Biochemist: The target is a choloylglycine hydrolase/NAAA C-terminal domain-containing protein from Enterobacteriaceae.

Target sequence: MCTGFMYNNKPAYITKAESRVDSYLSNSYGPGKCGISPAEQGHWDMECQRHSGKLVLKYAVYPADKAPYAVATDYYLVAVNDEAKKSATMGLMRYLKIDTGVQKG

Starting antibody Fv, numbered sequentially along each chain: VH: QVQLVQSGAEVKKPGASVKVSCKASGYSFTMYLMEWVRQAPRQGLEWMGEIAPLEGLTRLNQKFKDRVTMTRDTSTSTVYMELSSLRSEDTAVYYCARSKGIIPGAYWGQGTLVTVSS VL: DIVMTQTPLSLSVTPGQPASISCRSSQSLLYEYYDYQLYWYLHKPGQPPQLLIYEVSNRFSGVPDRFSGSGSGTDFTLKISRVEAEDVGVYYCMQDSKDSSTFGGGTKVEIK

This is the structural model for those sequences.
């Protein structure tokens, strides 16, 4: 059975995003794990678990040049589920500039 | 043991500036927000702003935006708040406070009295 | 900025009796799918402020269960089911839902 080692095909910006989200999310939600996997459309999916797996936060990770606004990082984050959208204003996570899909006027 | 130790009391004249320091210990300095809150005599608490120590990015109360600067030195685990163009109404106790995730102001410094008088 | 208006400005309470403090915001604190970022603090003379309630209704570690928070939209309430002598001080609500955080004006609680 192949373990599906993603690190061999994983862009560096994905590793940076995973590490930063894991650290900042742990500040707001306590310890847990983030898993990351490639998606069919060429972006990467990141799933972070908190509260012993009872809280699941889902993000899509893109390179910075896909962002519809300026970002200070080489990655661009989109919150996929409601828990991830809530996380975007929580403490340090606010400074990651996560896209929640909310359109203003 | 989380500790936030602030610089000592200051006496200033109107028009001067003051820079208050807050040295953090007992935790990973760059992994928590630091906030500044003040209280003038016989007044309520007033939020001044916050700094994300890793990025050095801030969010400031609009009331103070043109007069306040928040900075940090990660090598000494210290945040700074500088308030310029001081007025008598800036006389207050200034607190630094560390947020704990979604819990803003969970740990507080001892406070720094700044007195602005002629 | 969002203005937080607290009422009453002060309470004088017989020990063992309930107390209720209201906090109203100038605009809704609900932002789409997000929880309210509404907090309650107690500030005793000579001490830094201490956190009581976070996210409307969650008690911070070590806070007695006689403290409870509730509310939504623009109207929020802190209740103390039985006021004790150690509860004396000034209570503040605080919001962190928009561009800046703002405190309410405070409610002083005293024992008769």
């Amino acid at each position: 059975m192949c373990t599906g080692f993603m690190y061999n095909n994983k862009p560096a910006y994905i590793t940076k995003a995973e590490s930063r989200v894991d650290s900042y999310l742990s500040n707001s939600y306590g310890p847990g794990k983030c898993g990351i996997s490639p998606a069919e459309q060429g972006h990467w999916d990141m799933e972070c678990q908190r509260h012993s797996g009872k809280l699941v936060l889902k993000y899509a990770v893109y390179p910075a040049d896909k962002a519809p606004y300026a970002v200070a990082t080489d990655y661009y984050l989109v919150a996929v589920n409601d828990e991830a959208k809530k996380s975007a204003t929580m403490g340090l996570m606010r400074y990651l500039k996560i896209d929640t899909g909310v359109q203003k006027g | 043991q989380v500790q936030l130790v602030q610089s000592g009391a200051e006496v200033k004249k109107p028009g001067a500036s003051v820079k208050v320091s807050c040295k953090a210990s007992g935790y990973s300095f760059t992994m928590y927000l630091m906030e500044w809150v003040r209280q003038a005599p016989r007044q309520g608490l007033e939020w001044m702003g916050e700094i994300a120590p890793l990025e050095g990015l801030t969010r400031l109360n609009q009331k103070f935006k043109d007069r306040v600067t928040m900075t940090r030195d990660t090598s000494t685990s210290t945040v700074y708040m500088e308030l310029s163009s001081l007025r008598s109404e800036d006389t207050a106790v200034y607190y630094c406070a560390r947020s704990k995730g979604i819990i803003p102001g969970a740990y507080w410094g001892q406070g720094t009295l700044v007195t602005v008088s002629s | 900025d969002i203005v937080m208006t607290q009422t009453p400005l002060s309470l004088s309470v017989t020990p063992g009796q309930p107390a209720s403090i209201s906090c109203r915001s100038s605009q809704s604190l609900l932002y789409e799918y997000y929880d309210y970022q509404l907090y309650w603090y107690l500030h005793k003379p000579g001490q830094p402020p201490q956190l009581l309630i976070y996210e409307v209704s969650n008690r911070f570690s070590g806070v007695p269960d006689r403290f409870s928070g509730s509310g939504s939209g623009t109207d929020f309430t802190l209740k103390i089911s039985r006021v004790e002598a150690e509860d004396v001080g000034v209570y503040y609500c605080m919001q962190d839902s928009k561009d800046s955080s703002t405190f309410g004006g405070g409610t002083k609680v005293e024992i008769k």

Structural biologist: Every structure here is modeled, and every verdict on binding is a prediction from those models, not a measurement.

Biochemist: Heavy-chain A52, in CDR-H2, rests against target Y95. What happens to binding with A52L?

Structural biologist: Predicted binding deteriorates sharply, and no reliable bound arrangement emerges. Leucine may be too bulky beside that tyrosine. The starting sequence remains the working design.

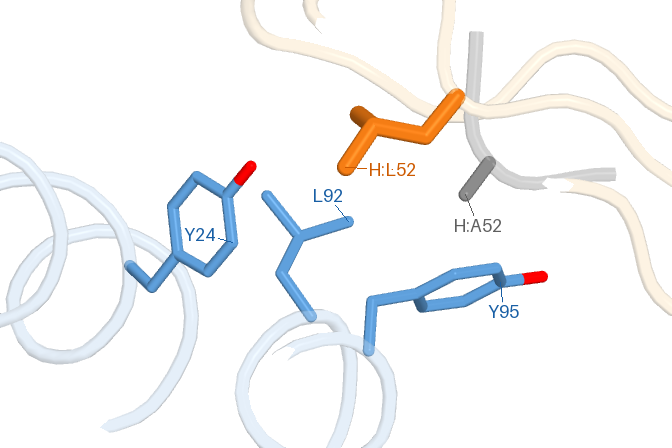
Heavy-chain A52L near target Y24, L92 and Y95, with the old side chain gray, the new one orange and target residues blue. The close-ups each come from a single predicted structure, whose polar contacts are dashed; a bond that most other predictions lack is treated as absent in the text.

Biochemist: Heavy-chain L57 also touches target Y95, while light-chain Y34 lies against target K85 and K86. Is the effect of heavy-chain L57Y + light-chain Y34S on affinity positive, negative, or null?

Structural biologist: Strongly negative, by prediction. The antibody cannot be placed with confidence. Crowding at target Y95 or loss of the light-chain ring could be responsible.

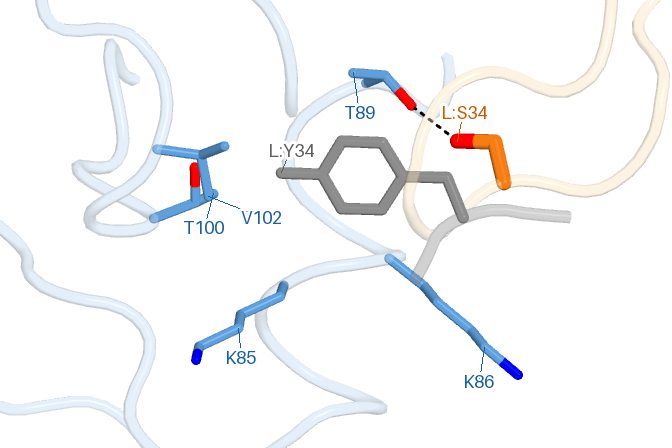
Light-chain Y34S with target K85, K86 and T89.

Biochemist: Heavy-chain L54, in CDR-H2, leans on target R20. Does L54D reduce affinity?

Structural biologist: Yes, predicted affinity falls greatly, and no convincing complex forms. Aspartate could pair with arginine in principle, but it may be too short and polar to replace leucine's packing.

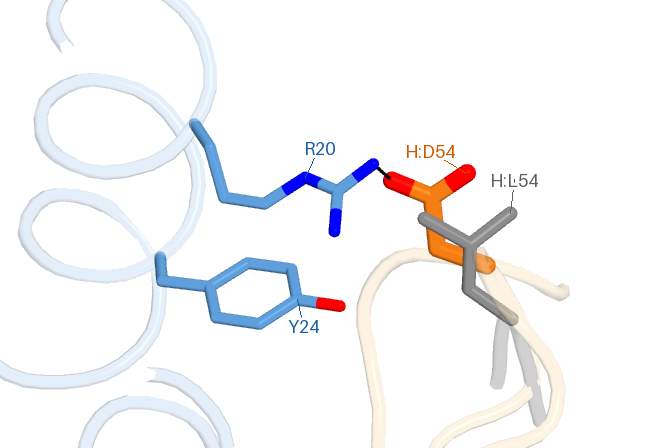
Heavy-chain L54D beside target R20 and Y24.

Biochemist: Heavy-chain R59 touches target R94 despite their like charges, and light-chain Y34 meets target K85 and K86. Is heavy-chain R59D + light-chain Y34Q harmful or helpful to the complex?

Structural biologist: Very harmful in the model, which finds no dependable pose. Reversing the charge ought to relieve repulsion, but lost packing at either position may outweigh that.

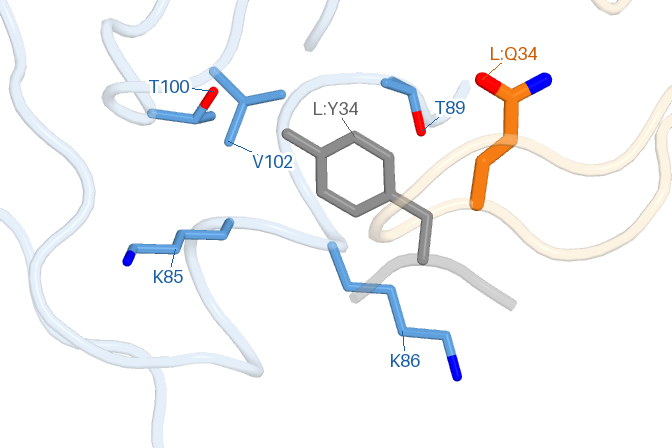
Light-chain Y34Q near target K85, K86 and T89.

Biochemist: Heavy-chain I102, in CDR-H3, only grazes target S28. What happens with heavy-chain I102L + light-chain Y34N, which again replaces the ring beside the target lysines?

Structural biologist: Binding is expected to stay about level, so neither change is kept. Heavy-chain L102 brushes target N27, and light-chain N34 hydrogen-bonds to target T89, perhaps compensating for the missing ring.

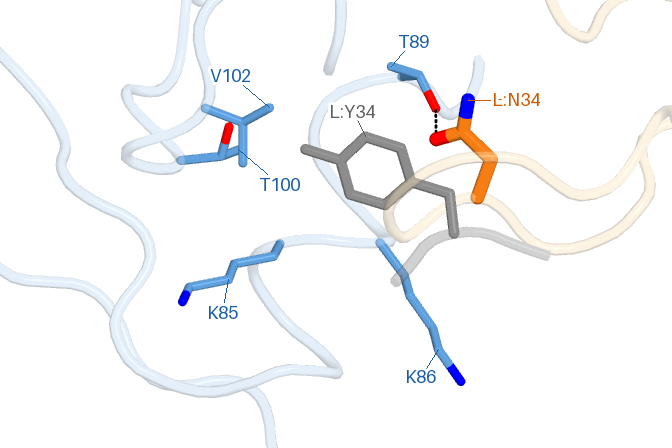
Light-chain Y34N alongside target K85, K86 and T89.

Biochemist: Heavy-chain Y32, in CDR-H1, sits against target N27. Is the effect of Y32N positive, negative, or null?

Structural biologist: The predicted effect is positive, and this mutant becomes the working design. Asparagine only skims target N27 and L92, so its own contacts don't explain the gain. A smaller residue may let neighboring loops settle differently.

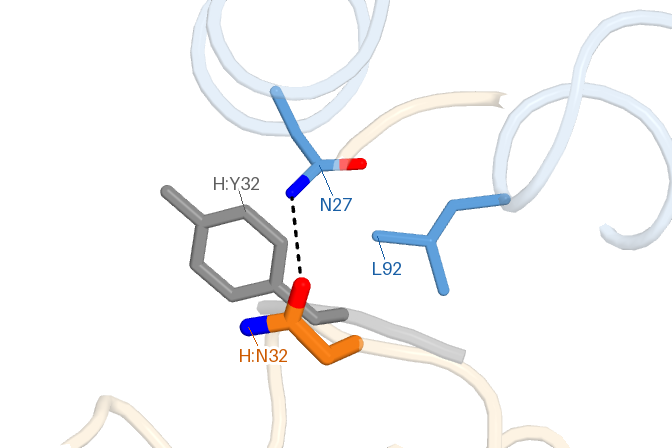
Heavy-chain Y32N with target N27 and L92.

Biochemist: Heavy-chain I102 now nestles against target S28 and M90. Does I102G reduce affinity?

Structural biologist: Yes, computed affinity drops. Glycine makes only glancing contact with target N27, S28 and G91, although light-chain Y34 picks up target K86. The methionine probably favors a hydrophobic partner.

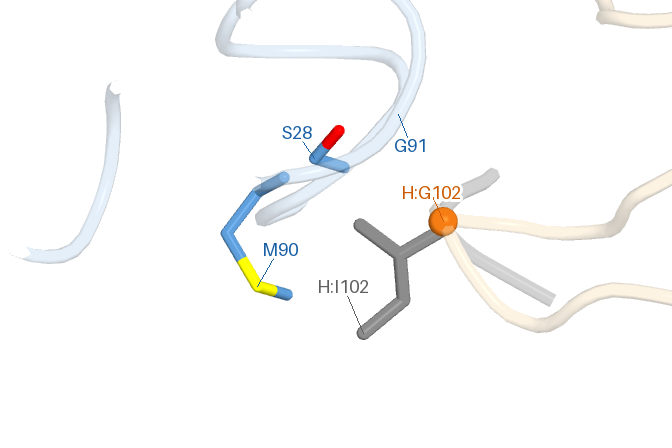
Heavy-chain I102G near target S28, M90 and G91.

Biochemist: Heavy-chain T58 hardly reaches target Y95, whereas light-chain Y33 contacts target D82, K85, K86 and V102. Is heavy-chain T58Y + light-chain Y33F harmful or helpful?

Structural biologist: Neither; the prediction is roughly neutral, and the working design stands. Heavy-chain Y58 stays peripheral, and light-chain F33 retains all those partners except target V102, suggesting the hydroxyl matters little.

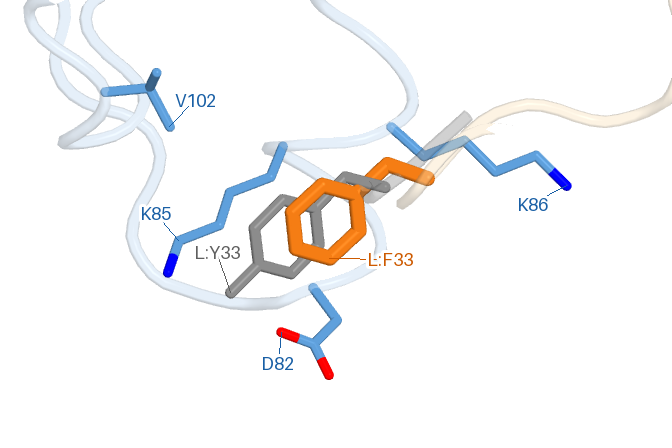
Light-chain Y33F with target D82, K85, K86 and V102.

Biochemist: Heavy-chain A52 still meets target Y95, and light-chain Y34 now rests on target T89. What happens to binding with heavy-chain A52L + light-chain Y34G?

Structural biologist: Modeled binding deteriorates. The leucine reaches target Y24, L92 and Y95, but heavy-chain L54 and E55 lose their packing against target R20 and Y24, respectively. The glycine holds no lasting contact. Leucine may displace its neighbors, though either change could contribute.

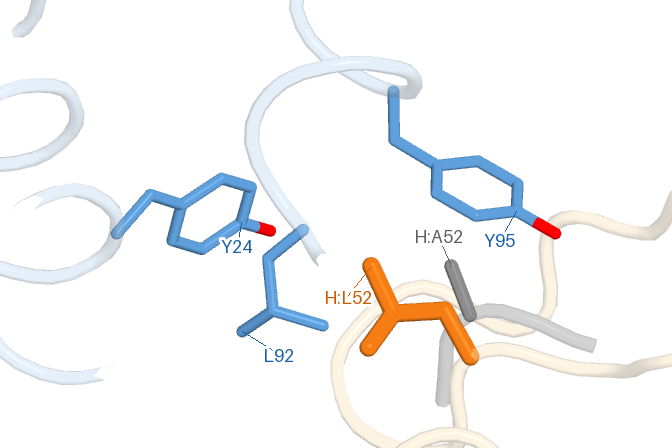
Heavy-chain A52L among target Y24, L92 and Y95.

Biochemist: Heavy-chain N32 lightly touches target N27 and L92. Is the effect of N32S positive, negative, or null?

Structural biologist: Essentially null in the prediction, so asparagine stays. Serine just brushes target L92. Both small polar residues seem acceptable, which fits the idea that shedding tyrosine's bulk is what matters.

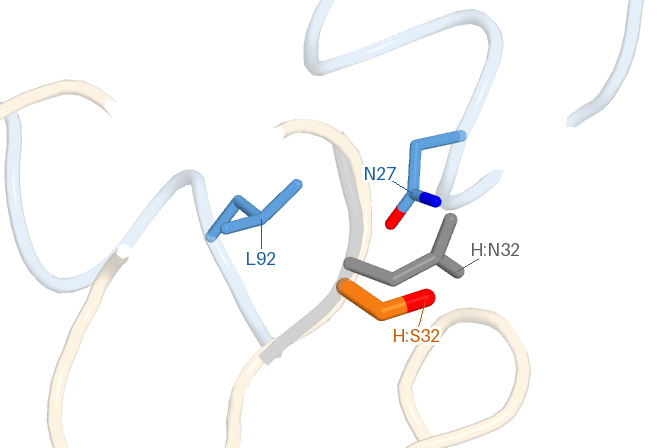
Heavy-chain N32S beside target N27 and L92.

Biochemist: Heavy-chain L33 covers target G91, L92 and Y95, sharing that tyrosine with heavy-chain A52. Does L33V + A52V reduce affinity?

Structural biologist: Yes, it is predicted to reduce it severely, leaving no trustworthy pose. Shortening one side chain while enlarging the other may spoil a close fit, but their effects can't be separated.

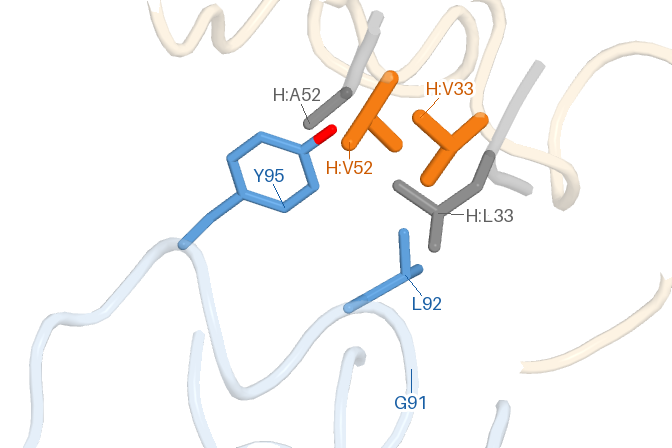
Heavy-chain L33V + A52V with target G91, L92 and Y95.

Biochemist: Heavy-chain L57, in CDR-H2, also flanks target Y95. Is L57H harmful or helpful?

Structural biologist: Harmful, according to the model. Histidine still touches target Y95, but heavy-chain E55 loses its hydrogen bond and packing with target Y24, and light-chain Y34 leaves target T89. The more polar ring may shift how the antibody sits.

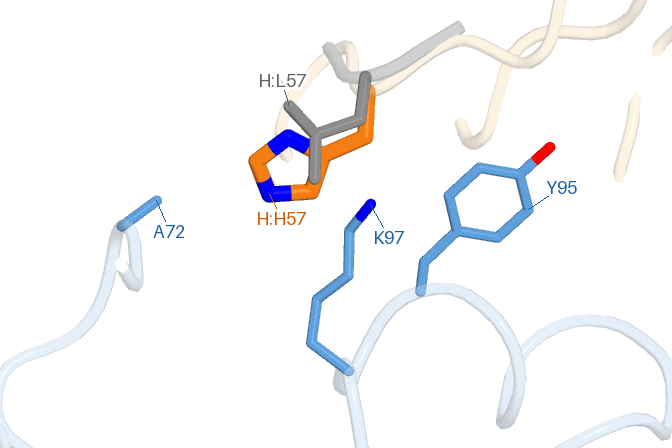
Heavy-chain L57H near target A72, Y95 and K97.

Biochemist: Heavy-chain T30 has no stable target contact, while light-chain Y33 lies among target D82, K85, K86 and V102. What happens with heavy-chain T30E + light-chain Y33D?

Structural biologist: Binding is predicted to deteriorate greatly. Neither new acid engages the target steadily, and light-chain Y34 trades target T89 for K86. Losing the aromatic ring is a plausible cause, since lysines offer hydrocarbon stems as well as charge, but the heavy-chain change may also hurt.

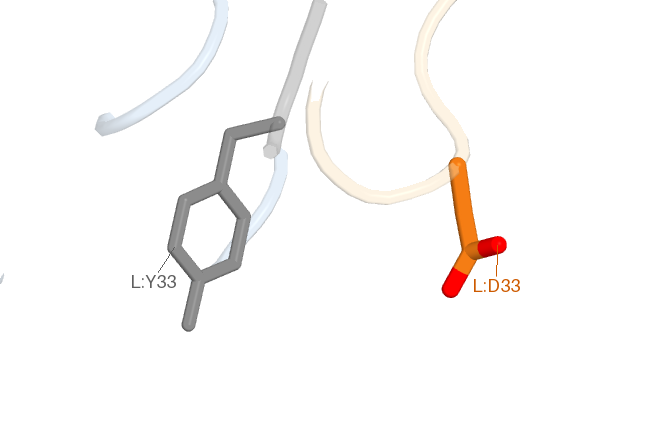
Light-chain Y33D, with the old binder overlaid on the new pose and no target residue close enough to draw.

Biochemist: Heavy-chain I102 contacts target S28 and M90, and light-chain K98, in CDR-L3, just reaches target K104. Is the effect of heavy-chain I102L + light-chain K98D positive, negative, or null?

Structural biologist: Positive, as modeled, and both changes enter the working design. Leucine keeps the same partners, while aspartate forms a salt bridge with target R94. Placing an acid among basic target residues likely helps, though no mutant tests that change alone.

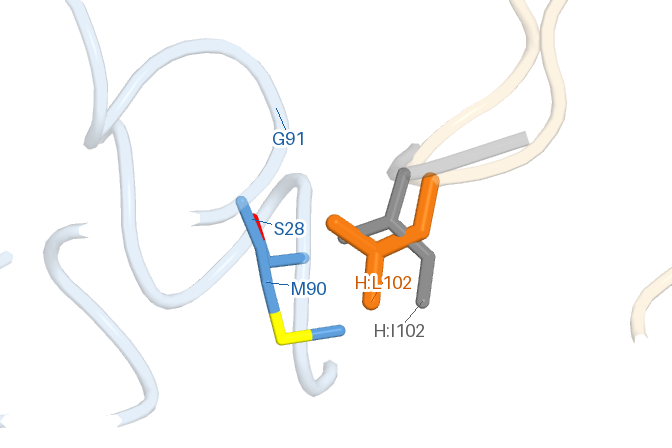
Heavy-chain I102L beside target S28, M90 and G91.

Biochemist: Heavy-chain E55 forms a salt bridge with target R20 and both packs against and hydrogen-bonds to target Y24. Heavy-chain T58 grazes target Y95. Does E55Y + T58Y reduce affinity?

Structural biologist: Yes, expected affinity falls steeply, with no credible docking. Tyrosine cannot supply glutamate's charge, and T58Y is tolerated in an earlier pairing, so suspicion falls on E55Y.

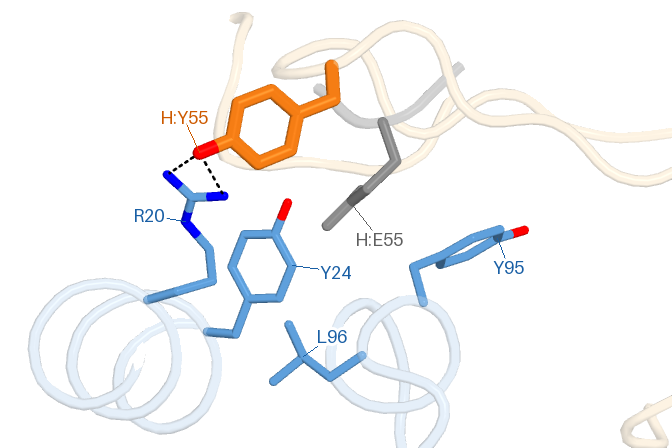
Heavy-chain E55Y with target R20, Y24, Y95 and L96.

Biochemist: Light-chain D96 pairs with target R94, as heavy-chain E55 does with target R20. Is heavy-chain E55Y + light-chain D96T harmful or helpful?

Structural biologist: It is predicted to be very harmful, and the bound geometry is again uncertain. Removing two salt bridges probably strips away important anchors, though their individual shares are unknown.

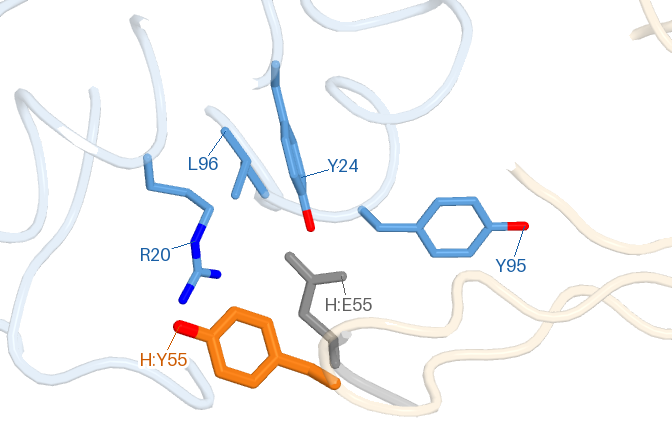
Heavy-chain E55Y, overlaid on the earlier design's pose, near target R20, Y24, Y95 and L96.

Biochemist: Neither heavy-chain S99, in CDR-H3, nor light-chain E32, in CDR-L1, contacts the target consistently. What happens with heavy-chain S99Y + light-chain E32K?

Structural biologist: Predicted binding improves, and the working design takes both. The tyrosine lies against target G91 and the lysine against target V102. Heavy-chain M31 also gains packing with target N27, and heavy-chain L102 with target Y29. The longer side chains may fill unused space, but neither earns sole credit.

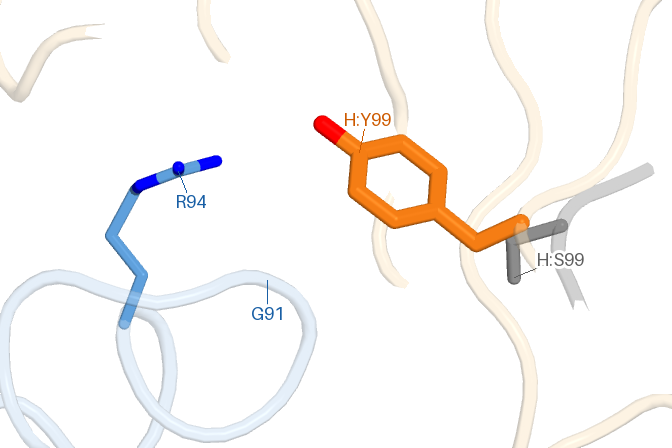
Heavy-chain S99Y near target G91 and R94.

Biochemist: Heavy-chain L54 now touches target R20 and Y24, and heavy-chain L102 spans target S28, Y29 and M90. Is the effect of L54E + L102F positive, negative, or null?

Structural biologist: Negative, by prediction, so both leucines stay. Glutamate makes a salt bridge with target R20 and a hydrogen bond to target Y24. Phenylalanine keeps target S28 and M90 but loses Y29, and heavy-chain M31 loses its packing against target N27. The new polar bonds apparently fail to repay the lost fit.

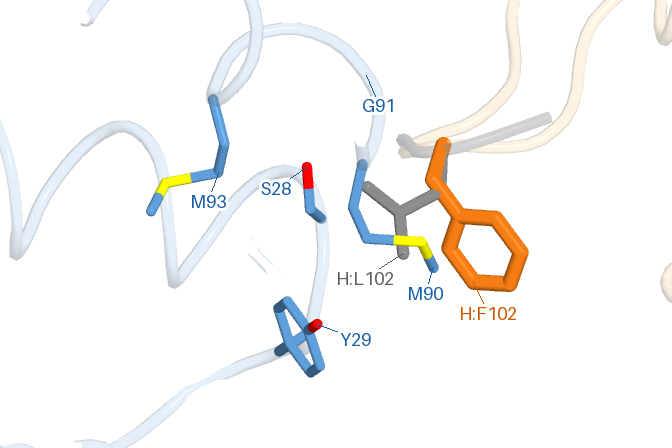
Heavy-chain L102F with target S28, Y29 and M90.

Biochemist: Which design comes out best overall?

Structural biologist: The one carrying heavy-chain Y32N + S99Y + I102L and light-chain E32K + K98D. Its predicted binding is far better than that of the starting antibody, and its interface is modeled with confidence.

Final sequence: VH: QVQLVQSGAEVKKPGASVKVSCKASGYSFTMNLMEWVRQAPRQGLEWMGEIAPLEGLTRLNQKFKDRVTMTRDTSTSTVYMELSSLRSEDTAVYYCARYKGLIPGAYWGQGTLVTVSS VL: DIVMTQTPLSLSVTPGQPASISCRSSQSLLYKYYDYQLYWYLHKPGQPPQLLIYEVSNRFSGVPDRFSGSGSGTDFTLKISRVEAEDVGVYYCMQDSDDSSTFGGGTKVEIK

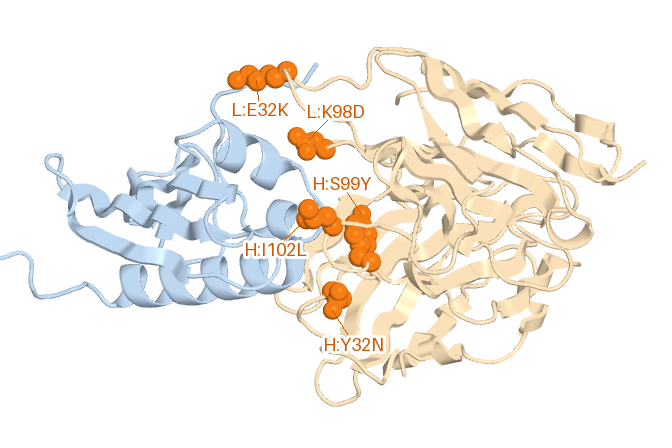
The whole final complex, with the target pale blue, the binder pale orange and side chains that differ from the start as orange spheres.

Biochemist: What does this target want from a binder?

Structural biologist: The predictions favor a snug nonpolar fit around target G91, L92 and Y95, supplied by heavy-chain L33, a small A52 and L57, with heavy-chain E50 hydrogen-bonding to the tyrosine. They also favor aliphatic side chains at heavy-chain 54, against target R20 and Y24, and at heavy-chain 102, against target M90.

Acids appear to suit particular sites. Heavy-chain E55 pairs with target R20, while heavy-chain E50 and light-chain D96 pair with target R94. In the final model, light-chain D98 bridges to target K104 instead of R94. Around this core, the models prefer a small polar residue at heavy-chain 32, an aromatic ring at light-chain 33, and heavy-chain Y99 together with light-chain K32.

They argue against extra bulk at heavy-chain 52, rings at heavy-chain 55 or 57, and glycine at heavy-chain 102, although some of that evidence comes from paired changes. A nearby positive charge is not enough reason to add an acid: every mutant with one at heavy-chain 54, heavy-chain 59 or light-chain 33 is predicted to bind worse, so the existing packing there seems worth keeping.